A helical protein surface that mixes greasy side chains with charged ones poses a chemical problem: a binder has to cover the nonpolar patches without cutting the neighbouring charges off from water or a partner. Here that surface belongs to an HTH marR-type domain-containing protein, and the design is a 63-residue minibinder. The effects on binding may be plausible, but they and the structures are computed, not measured.

Target: MLKDLTPQNEAADYRLEEQIGFKLRLANQKHLEVFARLMPDVTPTQFAVVAKLRDEGTISQNHLGRLVGMDAATTKGVVDRLRKKGLLHSTPSQTDMRRLEISLTDEGRSFAEDAVVTALEISRQTVSNLTPREVERLQDLLDKL

Starting binder: MDVYEQLLDGHRRHGQSRWELVALFLKLYDAMPRSERREAVRAFIRAMRELFGPKGAAAALAQ

The two are predicted to dock like this:
């Protein structure tokens, strides 16, 4: 059985705006715009770190980086910014004094709790053009990736 | 009425989806006195984790 390679119009029909990567970038851009408007005091990455620390408690800086999908240098930069804002503490690890354990301050815990509602509203506005059924389907599909 | 229990009932008894529970919670939150709101957030997080696992907690919203 011969493989059917249709040479003619496939290259001519290629469009960037139809590619999944481009669509994901535009969706993320809408999310970032809504986030910046509703929660201007932190970036989405800074918020993710605060939210993860609220859920996890005290964890190593390396573990935190893995949980939020960041490399070590980026993680250190975000942690340093949040420590300067007074939202988290660093302490040396009991097992390796060269490694840091990270946790929220009382101010950080209060910020994280107060921000949950704002974060839910950011999500609502990001997907405002979708029905509830479409939102559920989109989330399910994204979880499969 | 207890926020935690209302969210569990919404899903288990009335078949409400995750997104419908978020809408329910925001309505309850807006209607309650300020002094109760922080505990309501904790109850929301507990309920969503119970119903949908760790990804159901508010931390999943920060991705």
């Amino acid at each position: 059985m011969l493989k059917d390679l249709t040479p003619q119009n496939e290259a001519a029909d290629y469009r960037l705006e139809e590619q999944i990567g481009f669509k994901l970038r535009l969706a993320n851009q809408k999310h970032l715009e809504v986030f910046a408007r509703l929660m201007p005091d932190v970036t989405p990455t800074q918020f993710a770190v605060v939210a993860k620390l609220r859920d996890e408690g005290t964890i190593s800086q390396n573990h935190l980086g893995r949980l939020v999908g960041m490399d070590a240098a980026t993680t250190k930069g975000v942690v340093d910014r949040l420590r300067k804002k007074g939202l988290l503490h660093s302490t040396p690890s009991q097992t390796d004094m060269r490694r840091l354990e990270i946790s929220l301050t009382d101010e950080g815990r209060s910020f994280a709790e107060d921000a949950v509602v704002t974060a839910l509203e950011i999500s609502r506005q990001t997907v405002s053009n979708l029905t509830p059924r479409e939102v559920e389907r989109l989330q399910d599909l994204l979880d499969k990736l | 009425m207890d926020v935690y229990e209302q969210l569990l009932d919404g899903h288990r008894r009335h078949g409400q989806s995750r997104w419908e529970l978020v809408a329910l919670f925001l309505k309850l939150y807006d209607a309650m006195p300020r002094s109760e709101r922080r505990e309501a957030v904790r109850a929301f997080i507990r309920a969503m984790r119970e119903l949908f696992g760790p990804k159901g907690a508010a931390a999943a919203l920060a991705q």

The binder meets the target mainly through its second and third helices. Each candidate makes one mutation in the reference, the best design so far.

What happens with V41->R, in the binder's third helix, where valine rests against target V116?

Prediction: The candidate ranks worse and is set aside. It cannot be placed reliably on the target, so its contacts are unknown. A long, charged side chain may be ill suited to this nonpolar spot.

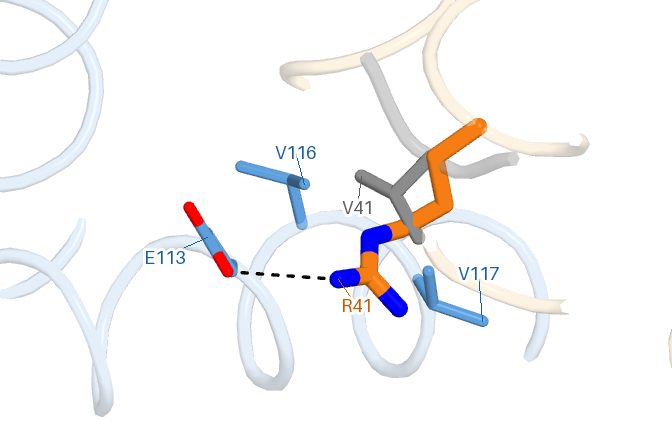
V41->R near target E113, V116 and V117, with the old side chain gray, the new one orange and target residues blue. Each close-up shows one of several predicted models, with close polar atoms joined by dashes; the text goes by what most predictions agree on, which may be fewer bonds.

How does I45->L fare, one turn along, where isoleucine only grazes target R54 and V116?

Prediction: Predicted affinity is higher, and this becomes the reference. Leucine settles against target V116, while binder V41 gains contact with target E113. Moving the side chain's branch away from the backbone probably improves the fit.

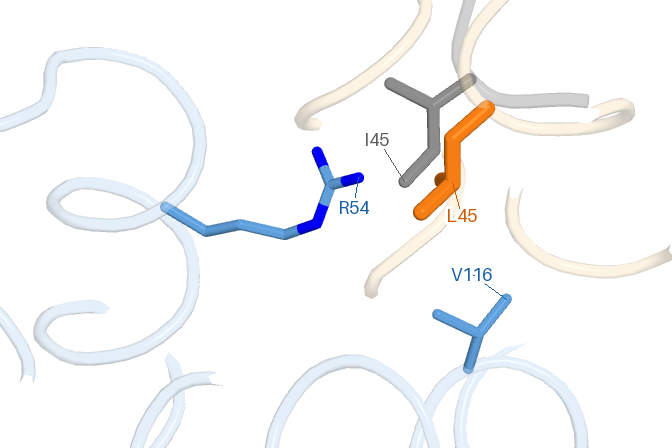
I45->L beside target R54 and V116.

What about D30->H, replacing a second-helix aspartate that has no lasting target contact?

Prediction: The mutation is predicted to be advantageous and is kept. Histidine only brushes target V117, but binder Q63 gains contacts with target H31, F35 and F47. Removing a negative charge near an acidic stretch of the target may help, though the local contacts explain little.

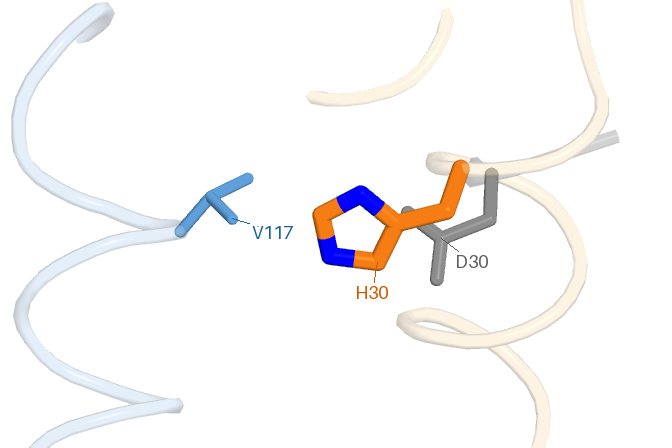
D30->H beside target V117.

Binder R42, in the third helix, lies against target E113 and forms a salt bridge with it. What does R42->G do?

Prediction: It ranks worse, so arginine stays. Glycine makes no lasting contact, and binder F44 loses target V116. The missing charge pair is a likely cause, and glycine may also loosen the helix.

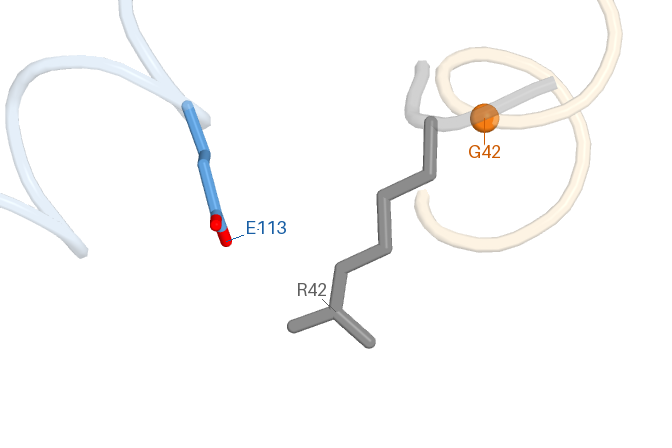
R42->G beside target E113.

What if V41->I adds a carbon to the side chain touching target V116?

Prediction: The mutation is predicted to be tolerated, with no clear gain, so valine remains. Isoleucine reaches target E113, V116 and V117, while binder Q63 loses its hydrogen bond to target H31. A slightly larger nonpolar residue apparently fits.

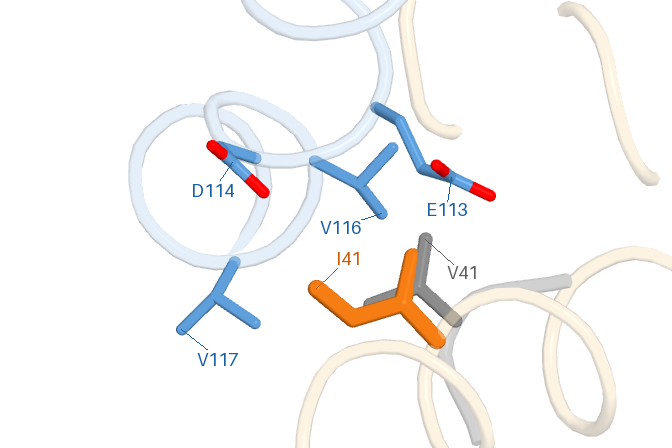
V41->I among target E113, D114, V116 and V117.

Binder M48, in the third helix, has no regular partner on the target. How does M48->D compare?

Prediction: It ranks about the same and is not adopted. Aspartate finds no partner either. Elsewhere, contacts shift in ways that may cancel: binder W19, for example, trades target R124 and V127 for Q139.

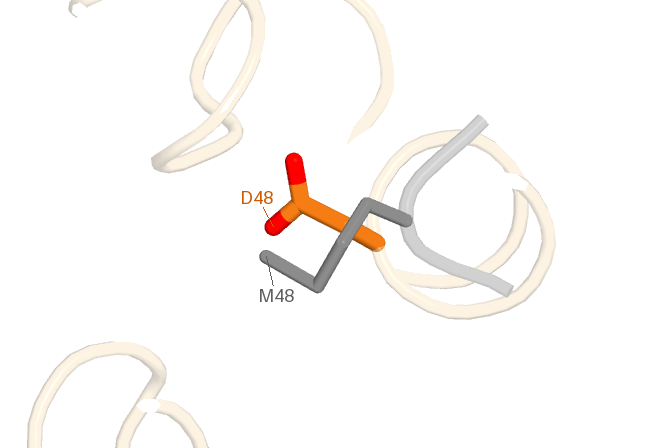
M48->D, with no target residue close enough to draw.

What follows from R38->H, where the third-helix arginine forms salt bridges with target E113 and D114?

Prediction: Predicted affinity is lower, and R38 is retained. Histidine hydrogen-bonds to both acids, but being shorter and mostly uncharged, it probably cannot match arginine's attraction. Binder S17, R42 and F44 also lose contacts.

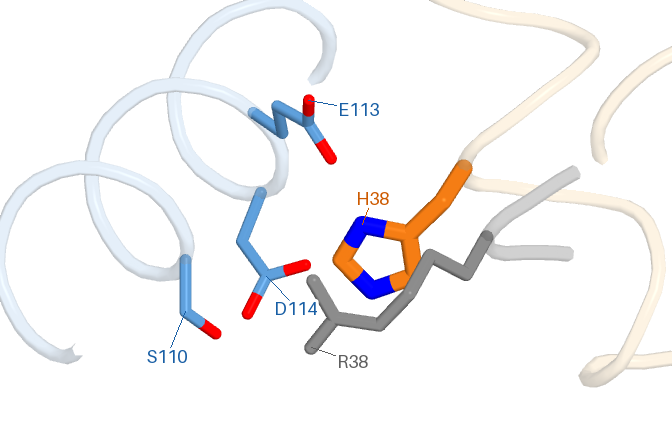
R38->H near target S110, E113 and D114.

Binder R18 sits early in the second helix without consistently touching the target. What does R18->I bring?

Prediction: The candidate ranks worse and is dropped. Isoleucine does not engage the target either. Far away, binder Q63 loses target A119 and binder L61 gains target L120, but these shifts offer no clear explanation.

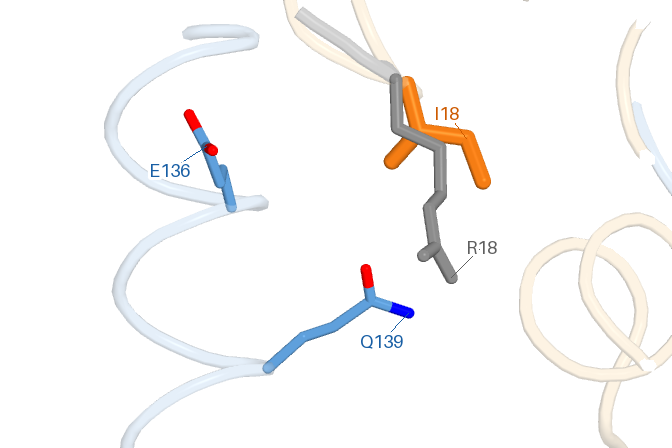
R18->I near target E136 and Q139.

How does L45->F fare, putting a ring where leucine meets target V116?

Prediction: The mutation is predicted to be damaging, so leucine stays. Phenylalanine touches target R54 and V116, but binder V41 loses V116, and binder R38 and R42 lose contacts with target E113. The ring's bulk may push its own helix out of position.

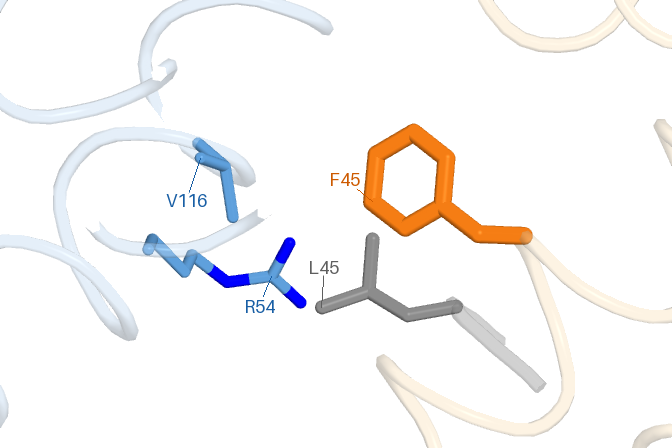
L45->F beside target R54 and V116.

What about A23->L, at a second-helix alanine with no lasting target contact?

Prediction: Predicted affinity is much higher, and L23 joins L45 and H30 in the reference. Leucine lies against target R124. Arginine has a hydrocarbon stem beneath its charged tip, and the longer side chain plausibly covers surface there that alanine cannot reach.

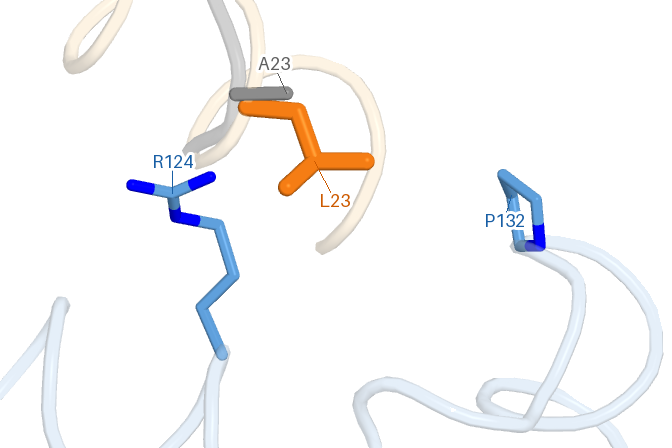
A23->L near target R124 and P132.

Binder F25, in the second helix, covers target V117 and L120. What happens when F25->Y adds a hydroxyl?

Prediction: This ranks worse, leaving phenylalanine in place. Tyrosine touches the same residues, so the contacts alone do not explain the result. Its hydroxyl may be costly to pull out of water beside these nonpolar groups.

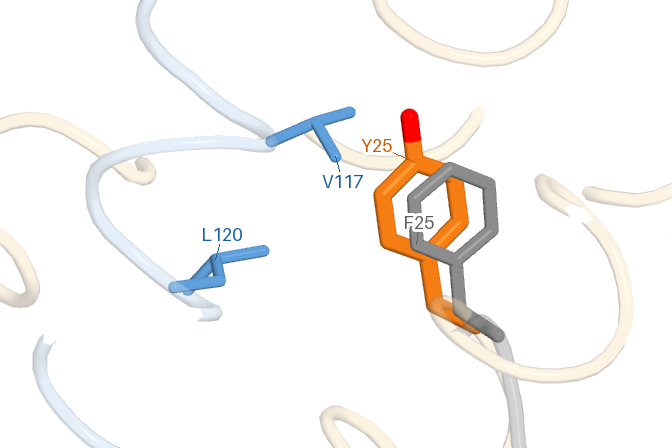
F25->Y beside target V117 and L120.

What does V41->N do, placing an amide where valine leans on target V116?

Prediction: The candidate ranks far worse and is discarded. Asparagine hydrogen-bonds to the backbone of target E113 but gives up V116, and binder R38, R42 and F44 all lose contacts. Together with the arginine and isoleucine results, this suggests that position 41 needs a compact, nonpolar side chain.

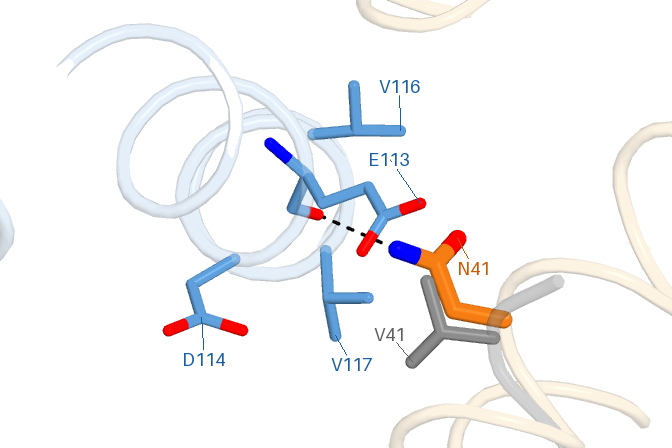
V41->N among target E113, D114, V116 and V117.

What if R38->E replaces the arginine paired with target E113 and D114?

Prediction: Predicted affinity is lower, and the reference stands. Glutamate brings a negative charge close to both acids, and binder R42 no longer lies against target E113. Repulsion is likely and, as with histidine, the positive partner is missing.

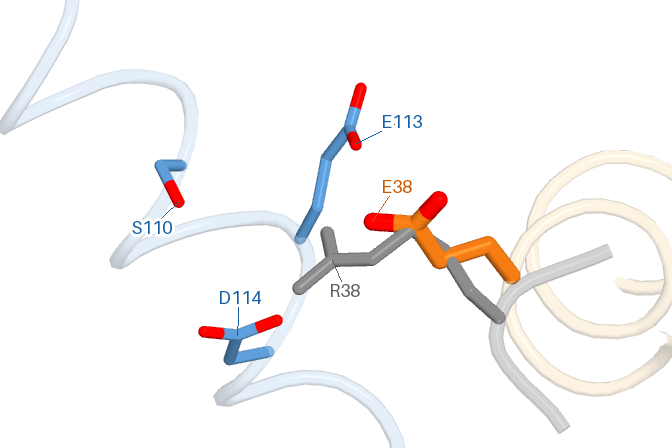
R38->E near target S110, E113 and D114.

The binder's terminal Q63 touches target F35, F47 and A119, and hydrogen-bonds to the A119 backbone. How does Q63->N compare?

Prediction: The ranking is essentially unchanged, and glutamine stays. The shorter asparagine keeps none of these contacts, which suggests that this probably mobile chain end contributes little.

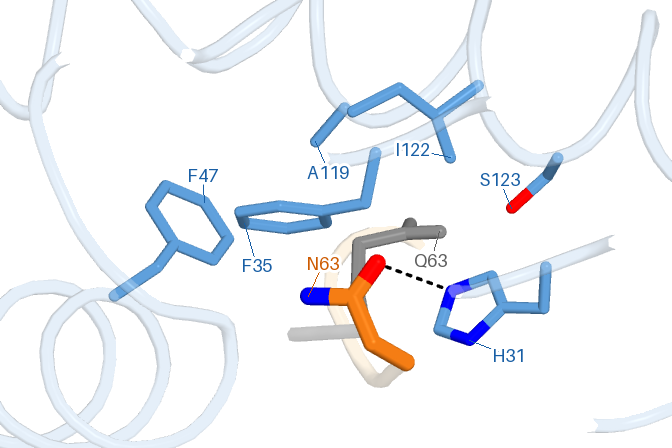
Q63->N near target H31, F35, F47 and A119.

What comes of Y29->E, where the second-helix tyrosine rests on target V117?

Prediction: The mutation is predicted to be severely damaging and is not kept. No dependable bound arrangement emerges, so any explanation is tentative. Glutamate removes the ring and adds a charge, probably a poor match for valine.

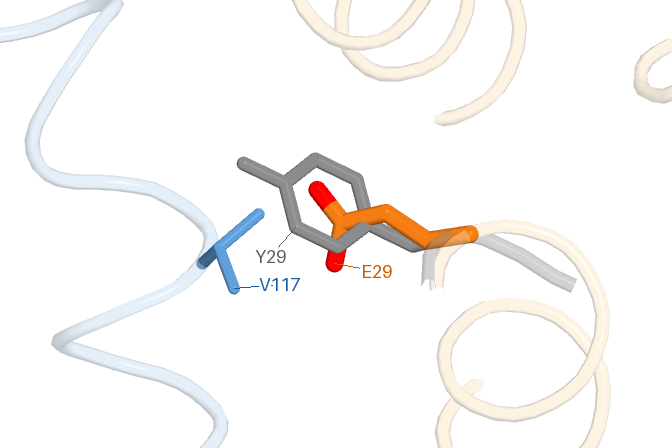
Y29->E laid onto the reference's pose, beside target V117.

Binder A31, in the second helix, makes no sustained target contact. What does A31->E change?

Prediction: Predicted affinity is about the same, and alanine remains. Glutamate also stays clear of the target, presumably with its charge in water. Binder E20 moves away from the like-charged target E136, without evident benefit.

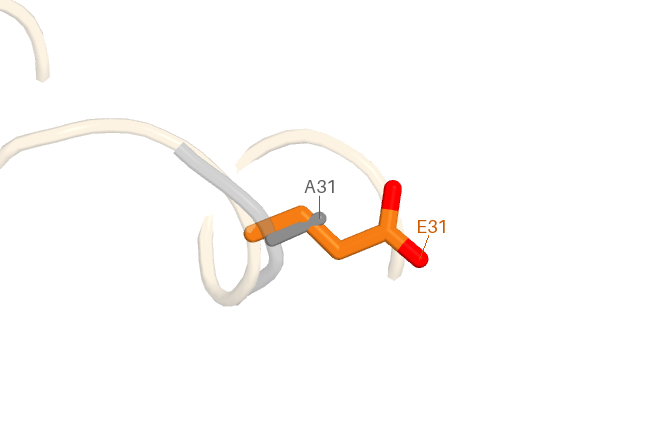
A31->E, with no target residue near enough to show.

How does Y29->K fare, with lysine replacing the ring on target V117?

Prediction: It ranks far worse, so tyrosine stays. Lysine still touches V117, while binder F44 loses target V116 and binder R38 gains target S110. Since either charge fares badly here, the broad aromatic surface is probably what matters.

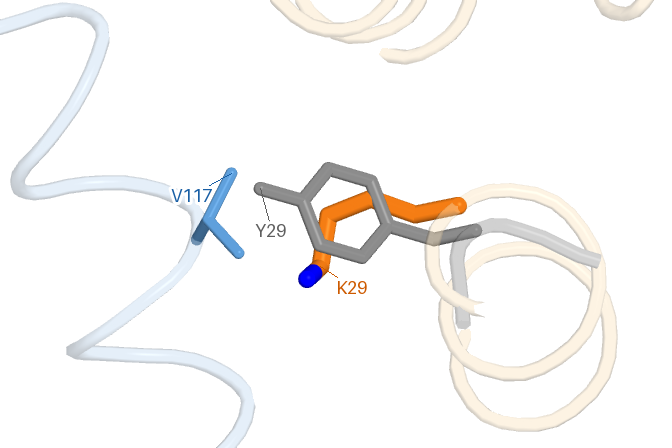
Y29->K beside target V117.

The best design overall carries I45->L, D30->H and A23->L, and its predicted affinity is much higher than that of the starting binder.

Final binder: MDVYEQLLDGHRRHGQSRWELVLLFLKLYHAMPRSERREAVRAFLRAMRELFGPKGAAAALAQ

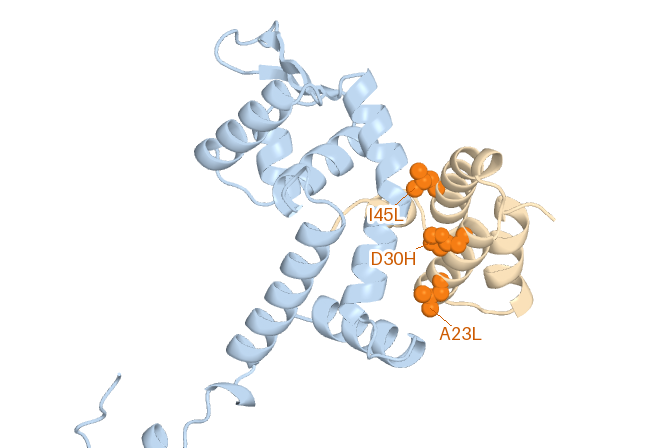
The final complex, with the target pale blue, the binder pale orange and the side chains changed by I45->L, D30->H and A23->L as orange spheres.

In this confidently modelled complex, binder V22, F25, L26, Y29, V41, F44 and L45 cover a nonpolar strip formed by target V116, V117 and L120. The predictions favor phenylalanine at binder position 25, the tyrosine ring at 29, valine or isoleucine at 41, and leucine at 45. Leucine at 23, against target R124, gives the largest predicted gain. Binder W19 extends the interface toward target V127, P132 and V135, though no candidate tests it.

Along the acidic edge, the predictions favor arginines at binder positions 38 and 42, facing the target's E113 and D114 patch. They also prefer histidine to aspartate at 30, which hydrogen-bonds to target E121 in the final model, and arginine to isoleucine at 18, for unclear reasons. Positions 31, 48 and 63 accept the mutations tried. What the predictions argue against is added charge or polarity over the nonpolar strip, a bulky ring at 45, and the loss of positive charge opposite the target's acids.